The target is the ATP-dependent Clp protease adapter protein ClpS from Rhodoplanes.

Target sequence: MSQPLLRPRVATRPKTQRPPLHKVILLNDDYTPREFVVEVLKAVFRMNESQALAVMMTAHRKNACVVAVFARDVAETKATEATELGKANGFPLFFTTEPET

Starting antibody Fv, numbered sequentially along each chain (H: heavy, L: light; unprefixed residues are the target's): VH: QVQLQESGPGLVKPSETLSLTCTVSGYSMDRLLFWGWIRQPPGKGLEWIGSIFTSGSTYYNPSLKTRVTISVDTSKNQFSLKLSSVTAADTAVYYCARIPGGPGDSDSDDDELRFIWGQGTMVTVSS VL: QSALTQPPSASGSPGQSVTISCTGTSSDIGSSNYLSWYQQHPGKAPKLMIYEVSKRPSGVPDRFSGSKSGNTASLTVSGLQAEDEADYYCSSLGWDLTLVFGGGTKLTVL

Structure prediction before any mutation:
Amino acid sequence: MSQPLLRPRVATRPKTQRPPLHKVILLNDDYTPREFVVEVLKAVFRMNESQALAVMMTAHRKNACVVAVFARDVAETKATEATELGKANGFPLFFTTEPET
Amino acid sequence: QVQLQESGPGLVKPSETLSLTCTVSGYSMDRLLFWGWIRQPPGKGLEWIGSIFTSGSTYYNPSLKTRVTISVDTSKNQFSLKLSSVTAADTAVYYCARIPGGPGDSDSDDDELRFIWGQGTMVTVSS
Amino acid sequence: QSALTQPPSASGSPGQSVTISCTGTSSDIGSSNYLSWYQQHPGKAPKLMIYEVSKRPSGVPDRFSGSKSGNTASLTVSGLQAEDEADYYCSSLGWDLTLVFGGGTKLTVL
Repeated sequence: MSQPLLRPRVATRPKTQRPPLHKVILLNDDYTPREFVVEVLKAVFRMNESQALAVMMTAHRKNACVVAVFARDVAETKATEATELGKANGFPLFFTTEPET
Repeated sequence: QVQLQESGPGLVKPSETLSLTCTVSGYSMDRLLFWGWIRQPPGKGLEWIGSIFTSGSTYYNPSLKTRVTISVDTSKNQFSLKLSSVTAADTAVYYCARIPGGPGDSDSDDDELRFIWGQGTMVTVSS
Repeated sequence: QSALTQPPSASGSPGQSVTISCTGTSSDIGSSNYLSWYQQHPGKAPKLMIYEVSKRPSGVPDRFSGSKSGNTASLTVSGLQAEDEADYYCSSLGWDLTLVFGGGTKLTVL
């Protein structure tokens, strides 16, 4: 004998899977000029000056900073683009990705 | 082969504006890159004037900042210098250059770009 | 005026070593990793000899070396050759993307 049962649950659709999202992460280095980091964040990630400064200072202080979150292929493309801008200008600037979850 | 070439008038009258253009050939300026102007008065040392990213962001020598404008036109693969209110002290050889922190990765195709200075162009300020 | 101080001249005999100094502030030299040296022959554009304190670009002979101690950067030219007679400039790229040059050193090979 069980008393369920005055709260029947409505059947739901299967849970929707969210697309896997990936963080883009700026890693600190001791060589890249701070203003160059700001310029890359503005150009590649469309940050304003204030946002870019905050990210740069966080990466300097904590050795890394999450820059943005995208679908995997966009995150990897943006991280590669930003890293290659460092290389093109002679700086060891590095962006990587990891799953958000 | 990547080359930088300065162009503009070699003679400018006092109080007028010195105007130079640097044409980049052998490489497209559609990436965020850092380009600069440097000058050298006769018999004297090198002086950085300013720099520009392809995005249009500018950085200027504080001693010249009030008189300098640098601009970029990526559709022409060019960047330009304007120096206003010139005097005889502005007589110099003017160089355009790629101004990196260094050549970067040794495997990069960009090593030659990172070292490039133009030939220089003499600008005389004379009445 | 230059923000970095170099001796106006230096000299050595063929085969000897010469060191050219470049002294600045802690922000220009002491904490900067983007210290470069340029060689300039008369009538020519400067040529990069050393970058990032001590690294040589491809094509620069290993007898050119760079170092830094405190607020002084140094260029050493060993095994001097007649072609090394030129002007030498140090430079520093700051964290704010400003560029400064030394006043230059005329190196004479005796």

All structures and effects here come from comparing computer predictions, not from measurements.

What happens on changing H:arginine 98 to glycine? The arginine, in CDR-H3, hydrogen-bonds to the backbone of target Ala88.

Result: Predicted affinity is much lower, and the starting design remains the parent sequence. The mutant cannot be placed reliably on the target. Losing the hydrogen bond and loosening the base of the loop may both contribute.

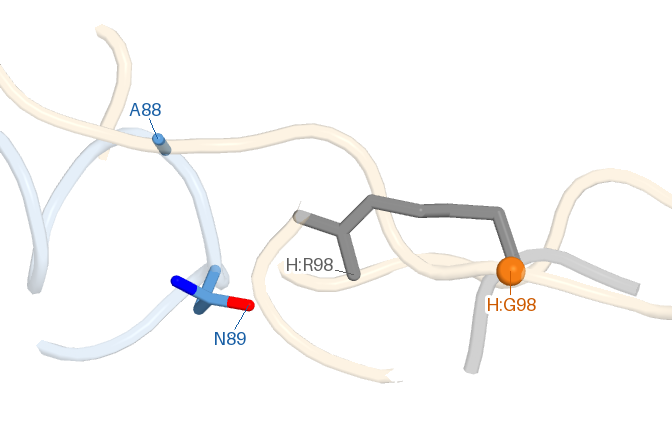
H:arginine 98 to glycine, overlaid on the parent's pose, with the old side chain gray, the new residue orange and target Ala88 and Asn89 blue. Throughout, dashed lines are the polar contacts of just the one model drawn; the text goes by what most predictions agree on, which may be fewer bonds.

What follows from changing L:tryptophan 95 to tyrosine and L:leucine 97 to phenylalanine in CDR-L3? The tryptophan lies along Asp30 through Pro33 and makes backbone hydrogen bonds with Arg34 and Glu35. The leucine rests against Pro33, Glu35 and Phe36.

Result: The pair gives much lower predicted affinity and is dropped. No dependable binding arrangement emerges. Phenylalanine may crowd the start of the target helix, but either substitution could be responsible.

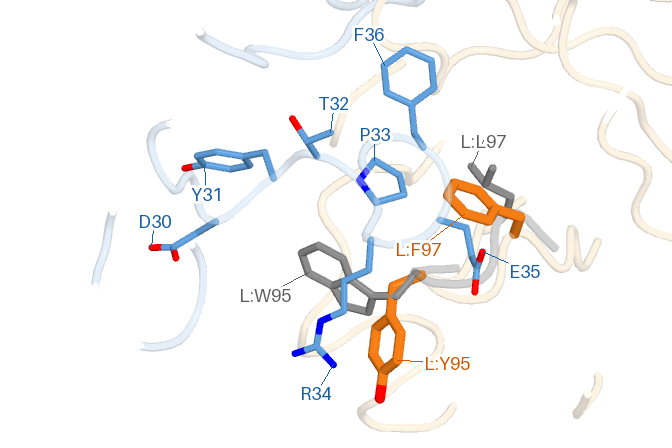
L:tryptophan 95 to tyrosine and L:leucine 97 to phenylalanine, overlaid on the parent's pose beside Asp30 through Phe36.

What about changing only L:tryptophan 95 to asparagine? This replaces the large ring that covers Asp30 through Pro33.

Result: Predicted affinity is higher, and this mutant becomes the parent sequence. L:Asn95 hydrogen-bonds to the Arg34 backbone and keeps the main-chain bond with Glu35, while H:Arg114 gains a bond to the Lys87 backbone. A small polar side chain probably suits the exposed backbone where the helix begins.

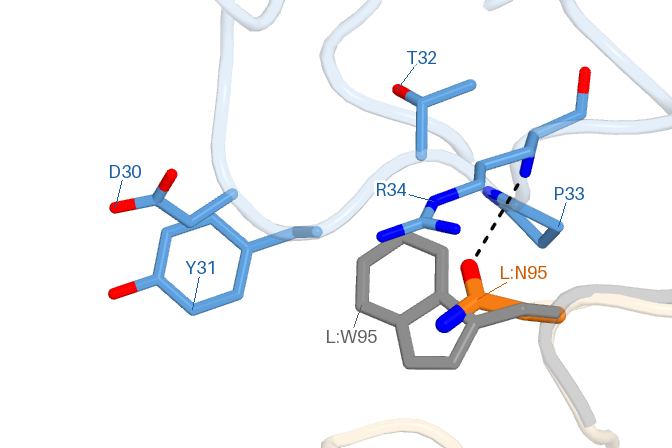
L:tryptophan 95 to asparagine, beside Asp30 through Arg34.

How does changing H:phenylalanine 53 to tryptophan and L:asparagine 95 to isoleucine play out? The phenylalanine, in CDR-H2, contacts Phe36 and Glu39, and the asparagine bonds to Arg34 and Glu35.

Result: With much lower predicted affinity, the mutant is set aside. Its position on the target is uncertain. Isoleucine cannot form a side-chain hydrogen bond and tryptophan needs more room, but their effects cannot be separated.

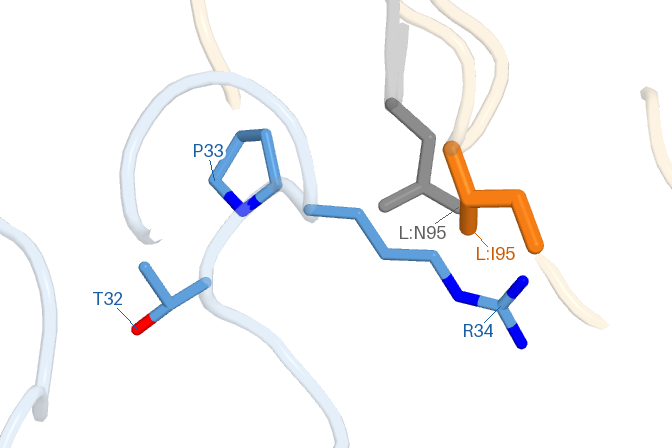
L:asparagine 95 to isoleucine, beside Thr32, Pro33 and Arg34.

What is the effect of changing H:proline 103 to arginine? This CDR-H3 proline only grazes Lys87 and Gly90.

Result: The substitution raises predicted affinity and joins the parent sequence. The arginine finds no lasting partner on the target, and the bond from H:Arg114 to Lys87 disappears, so the contacts do not explain the gain.

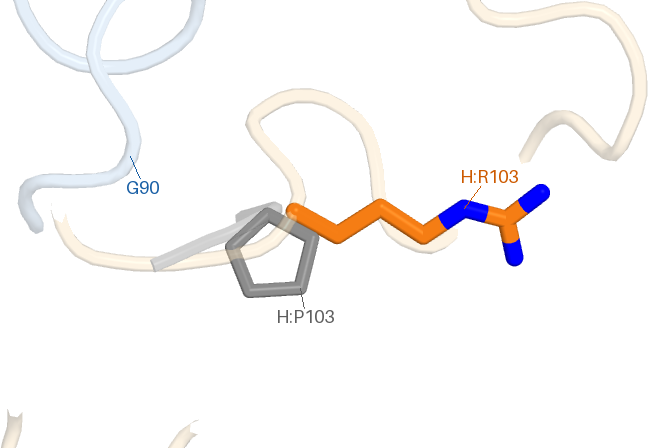
H:proline 103 to arginine, near Gly90.

What comes of changing H:proline 100 to glycine and L:aspartate 28 to glutamate? The CDR-H3 proline sits against Asn89, while the CDR-L1 aspartate has no consistent target contact.

Result: Predicted affinity is higher, and both substitutions are carried forward. H:Gly100 brushes Asn89 and Phe91, and L:Glu28 stays unengaged. Glycine might help the loop settle, although neither substitution can be credited alone.

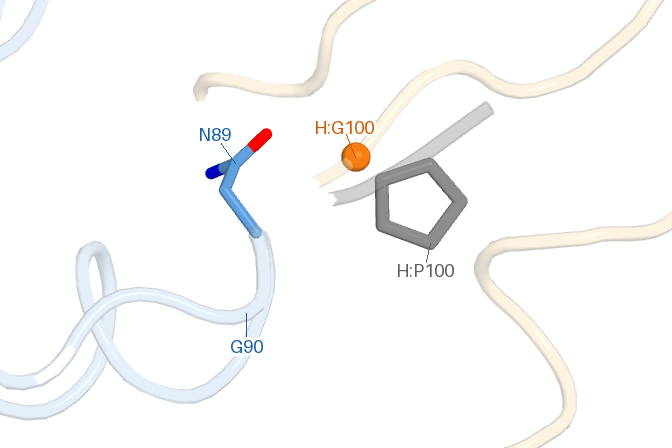
H:proline 100 to glycine, beside Asn89 and Gly90.

How does the design respond to changing H:glycine 102 to glutamine? This CDR-H3 glycine shares a backbone hydrogen bond with Gly90, in a target loop.

Result: Lower predicted affinity leaves the parent sequence unchanged. The glutamine only skims Gly90, without the hydrogen bond. That bond may require a backbone shape that glycine adopts most easily.

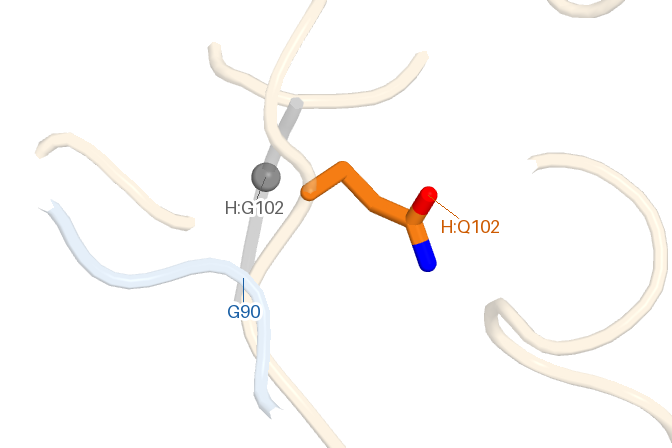
H:glycine 102 to glutamine, beside Gly90.

What happens on changing L:aspartate 96 to valine? The aspartate, in CDR-L3, makes marginal contact with Glu35.

Result: The mutant is rejected, its predicted affinity far lower. Valine presses against Glu35 and H:Ser55 gains a hydrogen bond to Glu39. However, H:Leu33 no longer rests on Ala88, nor H:Tyr59 on Glu39, and H:Gly102 loses its bond to Gly90. These scattered losses suggest that the whole binder shifts.

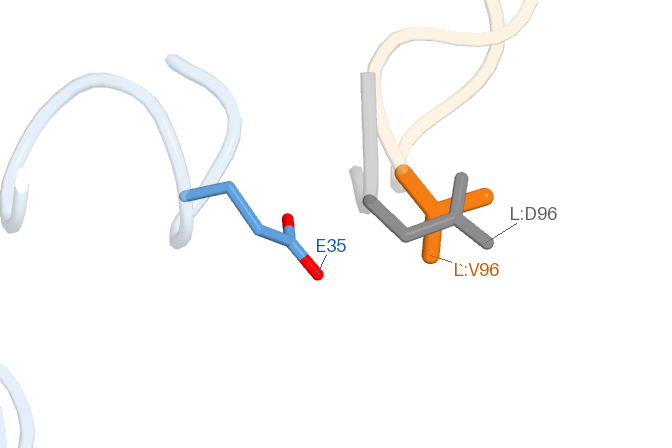
L:aspartate 96 to valine, beside Glu35.

What about changing H:serine 106 to valine and L:asparagine 33 to glutamine? The CDR-H3 serine has no regular target partner, and the CDR-L1 asparagine leans on Tyr31.

Result: Predicted affinity is essentially unchanged, and the parent sequence stays. The valine is equally unengaged, and glutamine keeps the Tyr31 contact, which appears to accept either amide.

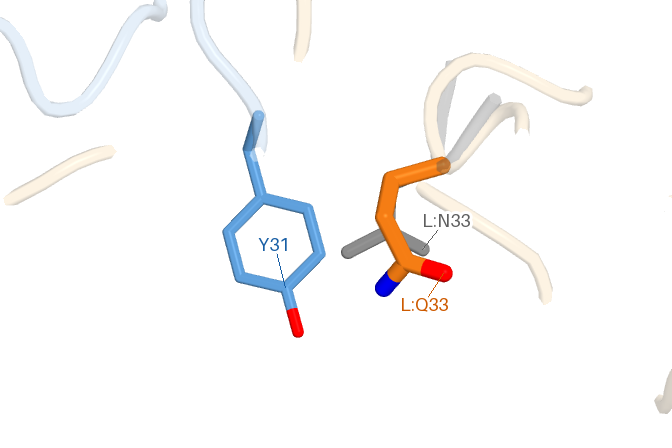
L:asparagine 33 to glutamine, beside Tyr31.

What follows from changing H:arginine 31 to lysine and H:tyrosine 59 to glycine? The CDR-H1 arginine hydrogen-bonds to the Glu84 backbone. The CDR-H2 tyrosine lies against Glu35 and Glu39 and hydrogen-bonds to the latter.

Result: Predicted affinity falls steeply, and neither substitution is kept. Lysine merely brushes Leu85, glycine holds no contact, and H:Leu33 comes off Ala88. New hydrogen bonds from H:Ser55 to Glu39 and from H:Arg98 to Asn89 apparently cannot compensate. Each substitution's share of the loss is unknown.

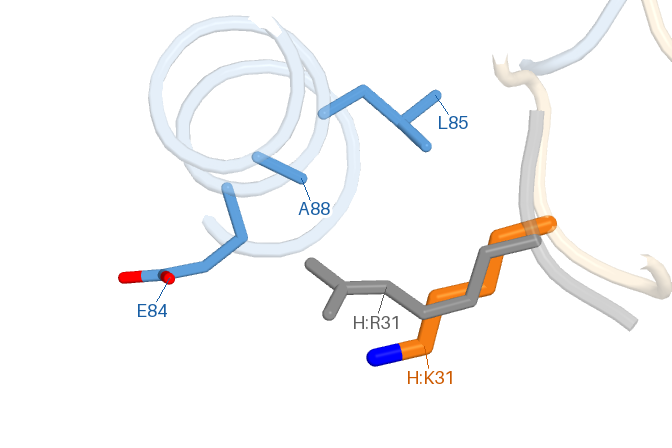
H:arginine 31 to lysine, beside Glu84, Leu85 and Ala88.

What is the effect of changing H:phenylalanine 53 to tyrosine? This adds a hydroxyl to the ring that meets Phe36 and Glu39.

Result: The parent sequence is retained, as predicted affinity is much lower. Tyrosine touches the same residues, so the contacts offer no explanation. One possibility is that the site is too snug for a larger or more polar ring.

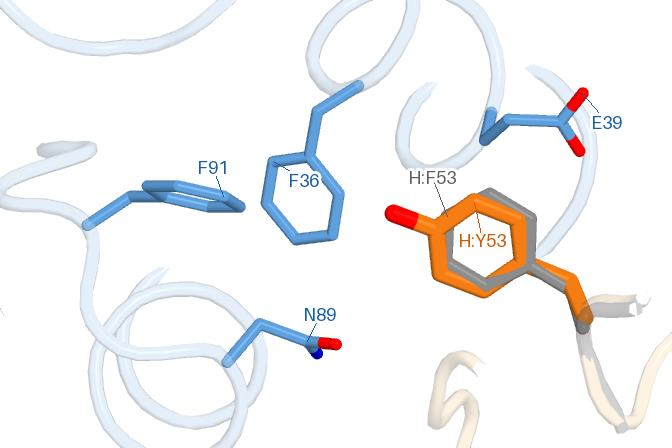
H:phenylalanine 53 to tyrosine, among Phe36, Glu39, Asn89 and Phe91.

How does changing H:arginine 114 to lysine play out? In the current parent sequence, this CDR-H3 arginine again bonds to the Lys87 backbone, and it lies against Asn89 and Gly90.

Result: There is no appreciable change in predicted affinity, and arginine stays. Lysine maintains none of these contacts, which suggests that they add little.

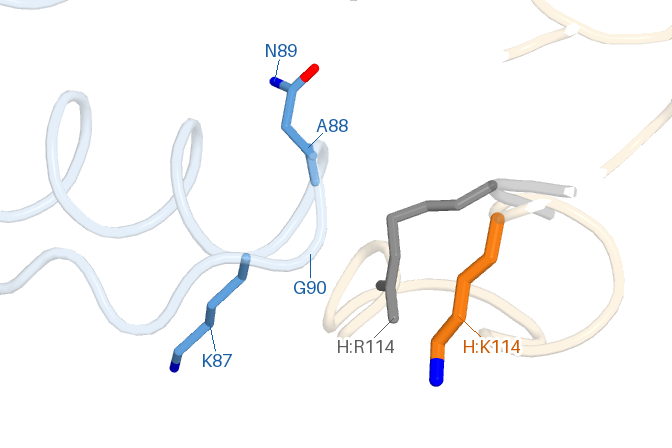
H:arginine 114 to lysine, near Lys87 through Gly90.

What comes of changing H:glycine 102 to proline? The glycine's backbone bonds to that of Gly90.

Result: Predicted affinity is lower, so glycine remains. Proline lightly touches Lys87, Ala88 and Gly90 but lacks that bond. H:Gly101 switches its backbone bond from Asn89 to Gly90, and H:Arg103 gains one with Lys87. As with glutamine, the loop seems to fit less well without glycine, and proline also has no amide hydrogen to donate.

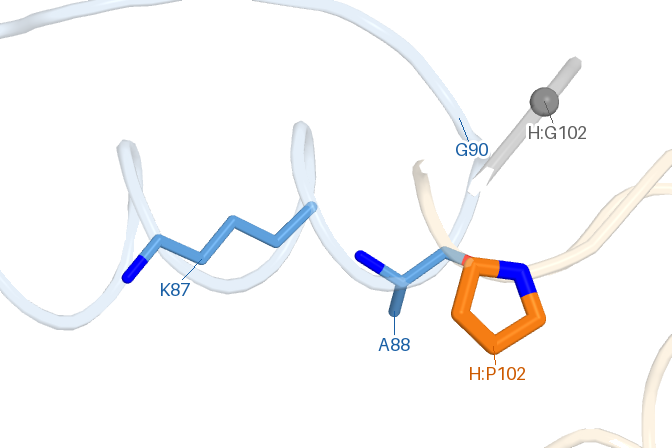
H:glycine 102 to proline, with the parent overlaid on the mutant's pose beside Lys87, Ala88 and Gly90.

What happens on changing L:tyrosine 34 to isoleucine? This CDR-L1 tyrosine nestles against Tyr31, Pro33 and Phe91 and hydrogen-bonds to the Tyr31 backbone.

Result: A large drop in predicted affinity rules the mutant out. Isoleucine contacts only Gly90 and Phe91. H:Ser55 gains a bond to Glu39, but H:Tyr59 stops packing there, and the bonds from H:Gly102 to Gly90 and from the L:Asn95 side chain to Arg34 vanish. Tyrosine's reach and hydroxyl probably let it bridge both target loops.

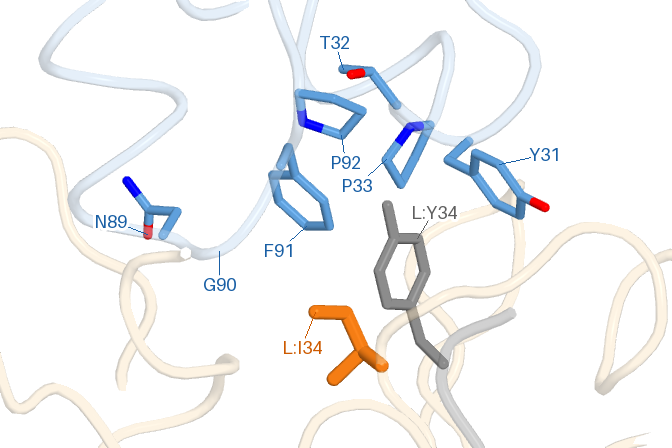
L:tyrosine 34 to isoleucine, with Tyr31 through Pro33 and Asn89 through Pro92.

How does the design respond to changing H:glycine 101 to aspartate and L:leucine 97 to isoleucine? The glycine makes a backbone bond with Asn89, and the leucine fits against Pro33, Glu35 and Phe36.

Result: Predicted affinity is far lower, and the parent sequence stands. The modelled complex is too uncertain to show new contacts. Aspartate could distort CDR-H3, or isoleucine's branching could spoil the fit, but neither is tested alone.

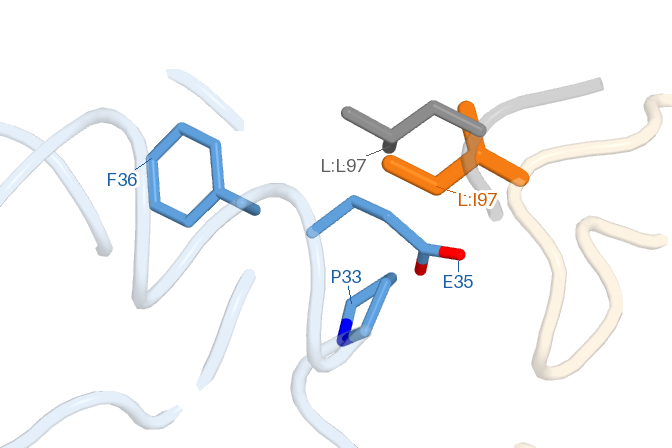
L:leucine 97 to isoleucine, beside Pro33, Glu35 and Phe36.

The best design overall combines L:tryptophan 95 to asparagine, H:proline 103 to arginine, H:proline 100 to glycine and L:aspartate 28 to glutamate. Its predicted affinity is much higher than the starting design's, and its interface is modelled with confidence.

Final sequence: VH: QVQLQESGPGLVKPSETLSLTCTVSGYSMDRLLFWGWIRQPPGKGLEWIGSIFTSGSTYYNPSLKTRVTISVDTSKNQFSLKLSSVTAADTAVYYCARIGGGRGDSDSDDDELRFIWGQGTMVTVSS VL: QSALTQPPSASGSPGQSVTISCTGTSSEIGSSNYLSWYQQHPGKAPKLMIYEVSKRPSGVPDRFSGSKSGNTASLTVSGLQAEDEADYYCSSLGNDLTLVFGGGTKLTVL

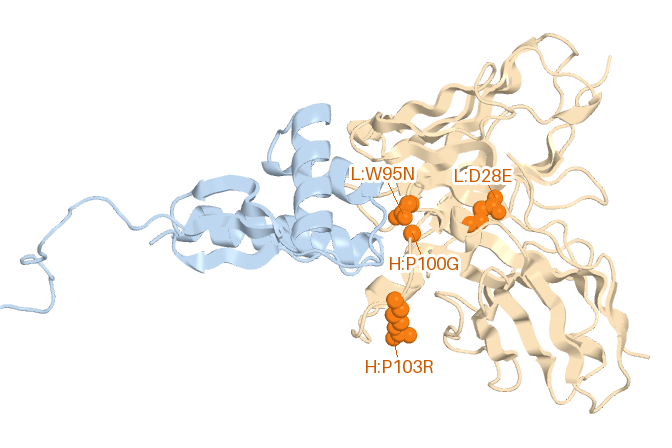
The final complex, with the target pale blue, the binder pale orange and the side chains that differ from the start as orange spheres.

The predictions favor a binder that grips two stretches of ClpS, Tyr31 through Ala43 and Glu84 through Phe91, with close packing and hydrogen bonds to the target's backbone. On the first stretch, they favor a small polar side chain at L:Asn95, a plain aromatic ring at H:Phe53 and a hydroxyl-bearing ring at L:Tyr34, which also reaches Phe91. Aliphatic L:Leu97 and hydrogen-bonding H:Tyr59 look worth keeping, though each is changed only alongside another residue.

On the second stretch, the predictions favor the long hydrogen-bond donor H:Arg98, possibly also H:Arg31, and a glycine-rich CDR-H3 whose backbone pairs with Asn89 and Gly90. Among the glycines, the evidence is clearest for H:Gly102. H:Arg103 is preferred to proline despite having no stable contact, while L:Asn33 and H:Arg114 tolerate similar replacements. H:Leu32, H:Leu33 and L:Leu93 supply nonpolar packing and H:Ser57 bonds to Glu39, but these go untested.

The predictions argue against enlarging the ring of H:Phe53, giving H:Gly102 a side chain, stripping the side chain from H:Arg98, or putting branched hydrophobic residues in place of L:Tyr34 or L:Asp96.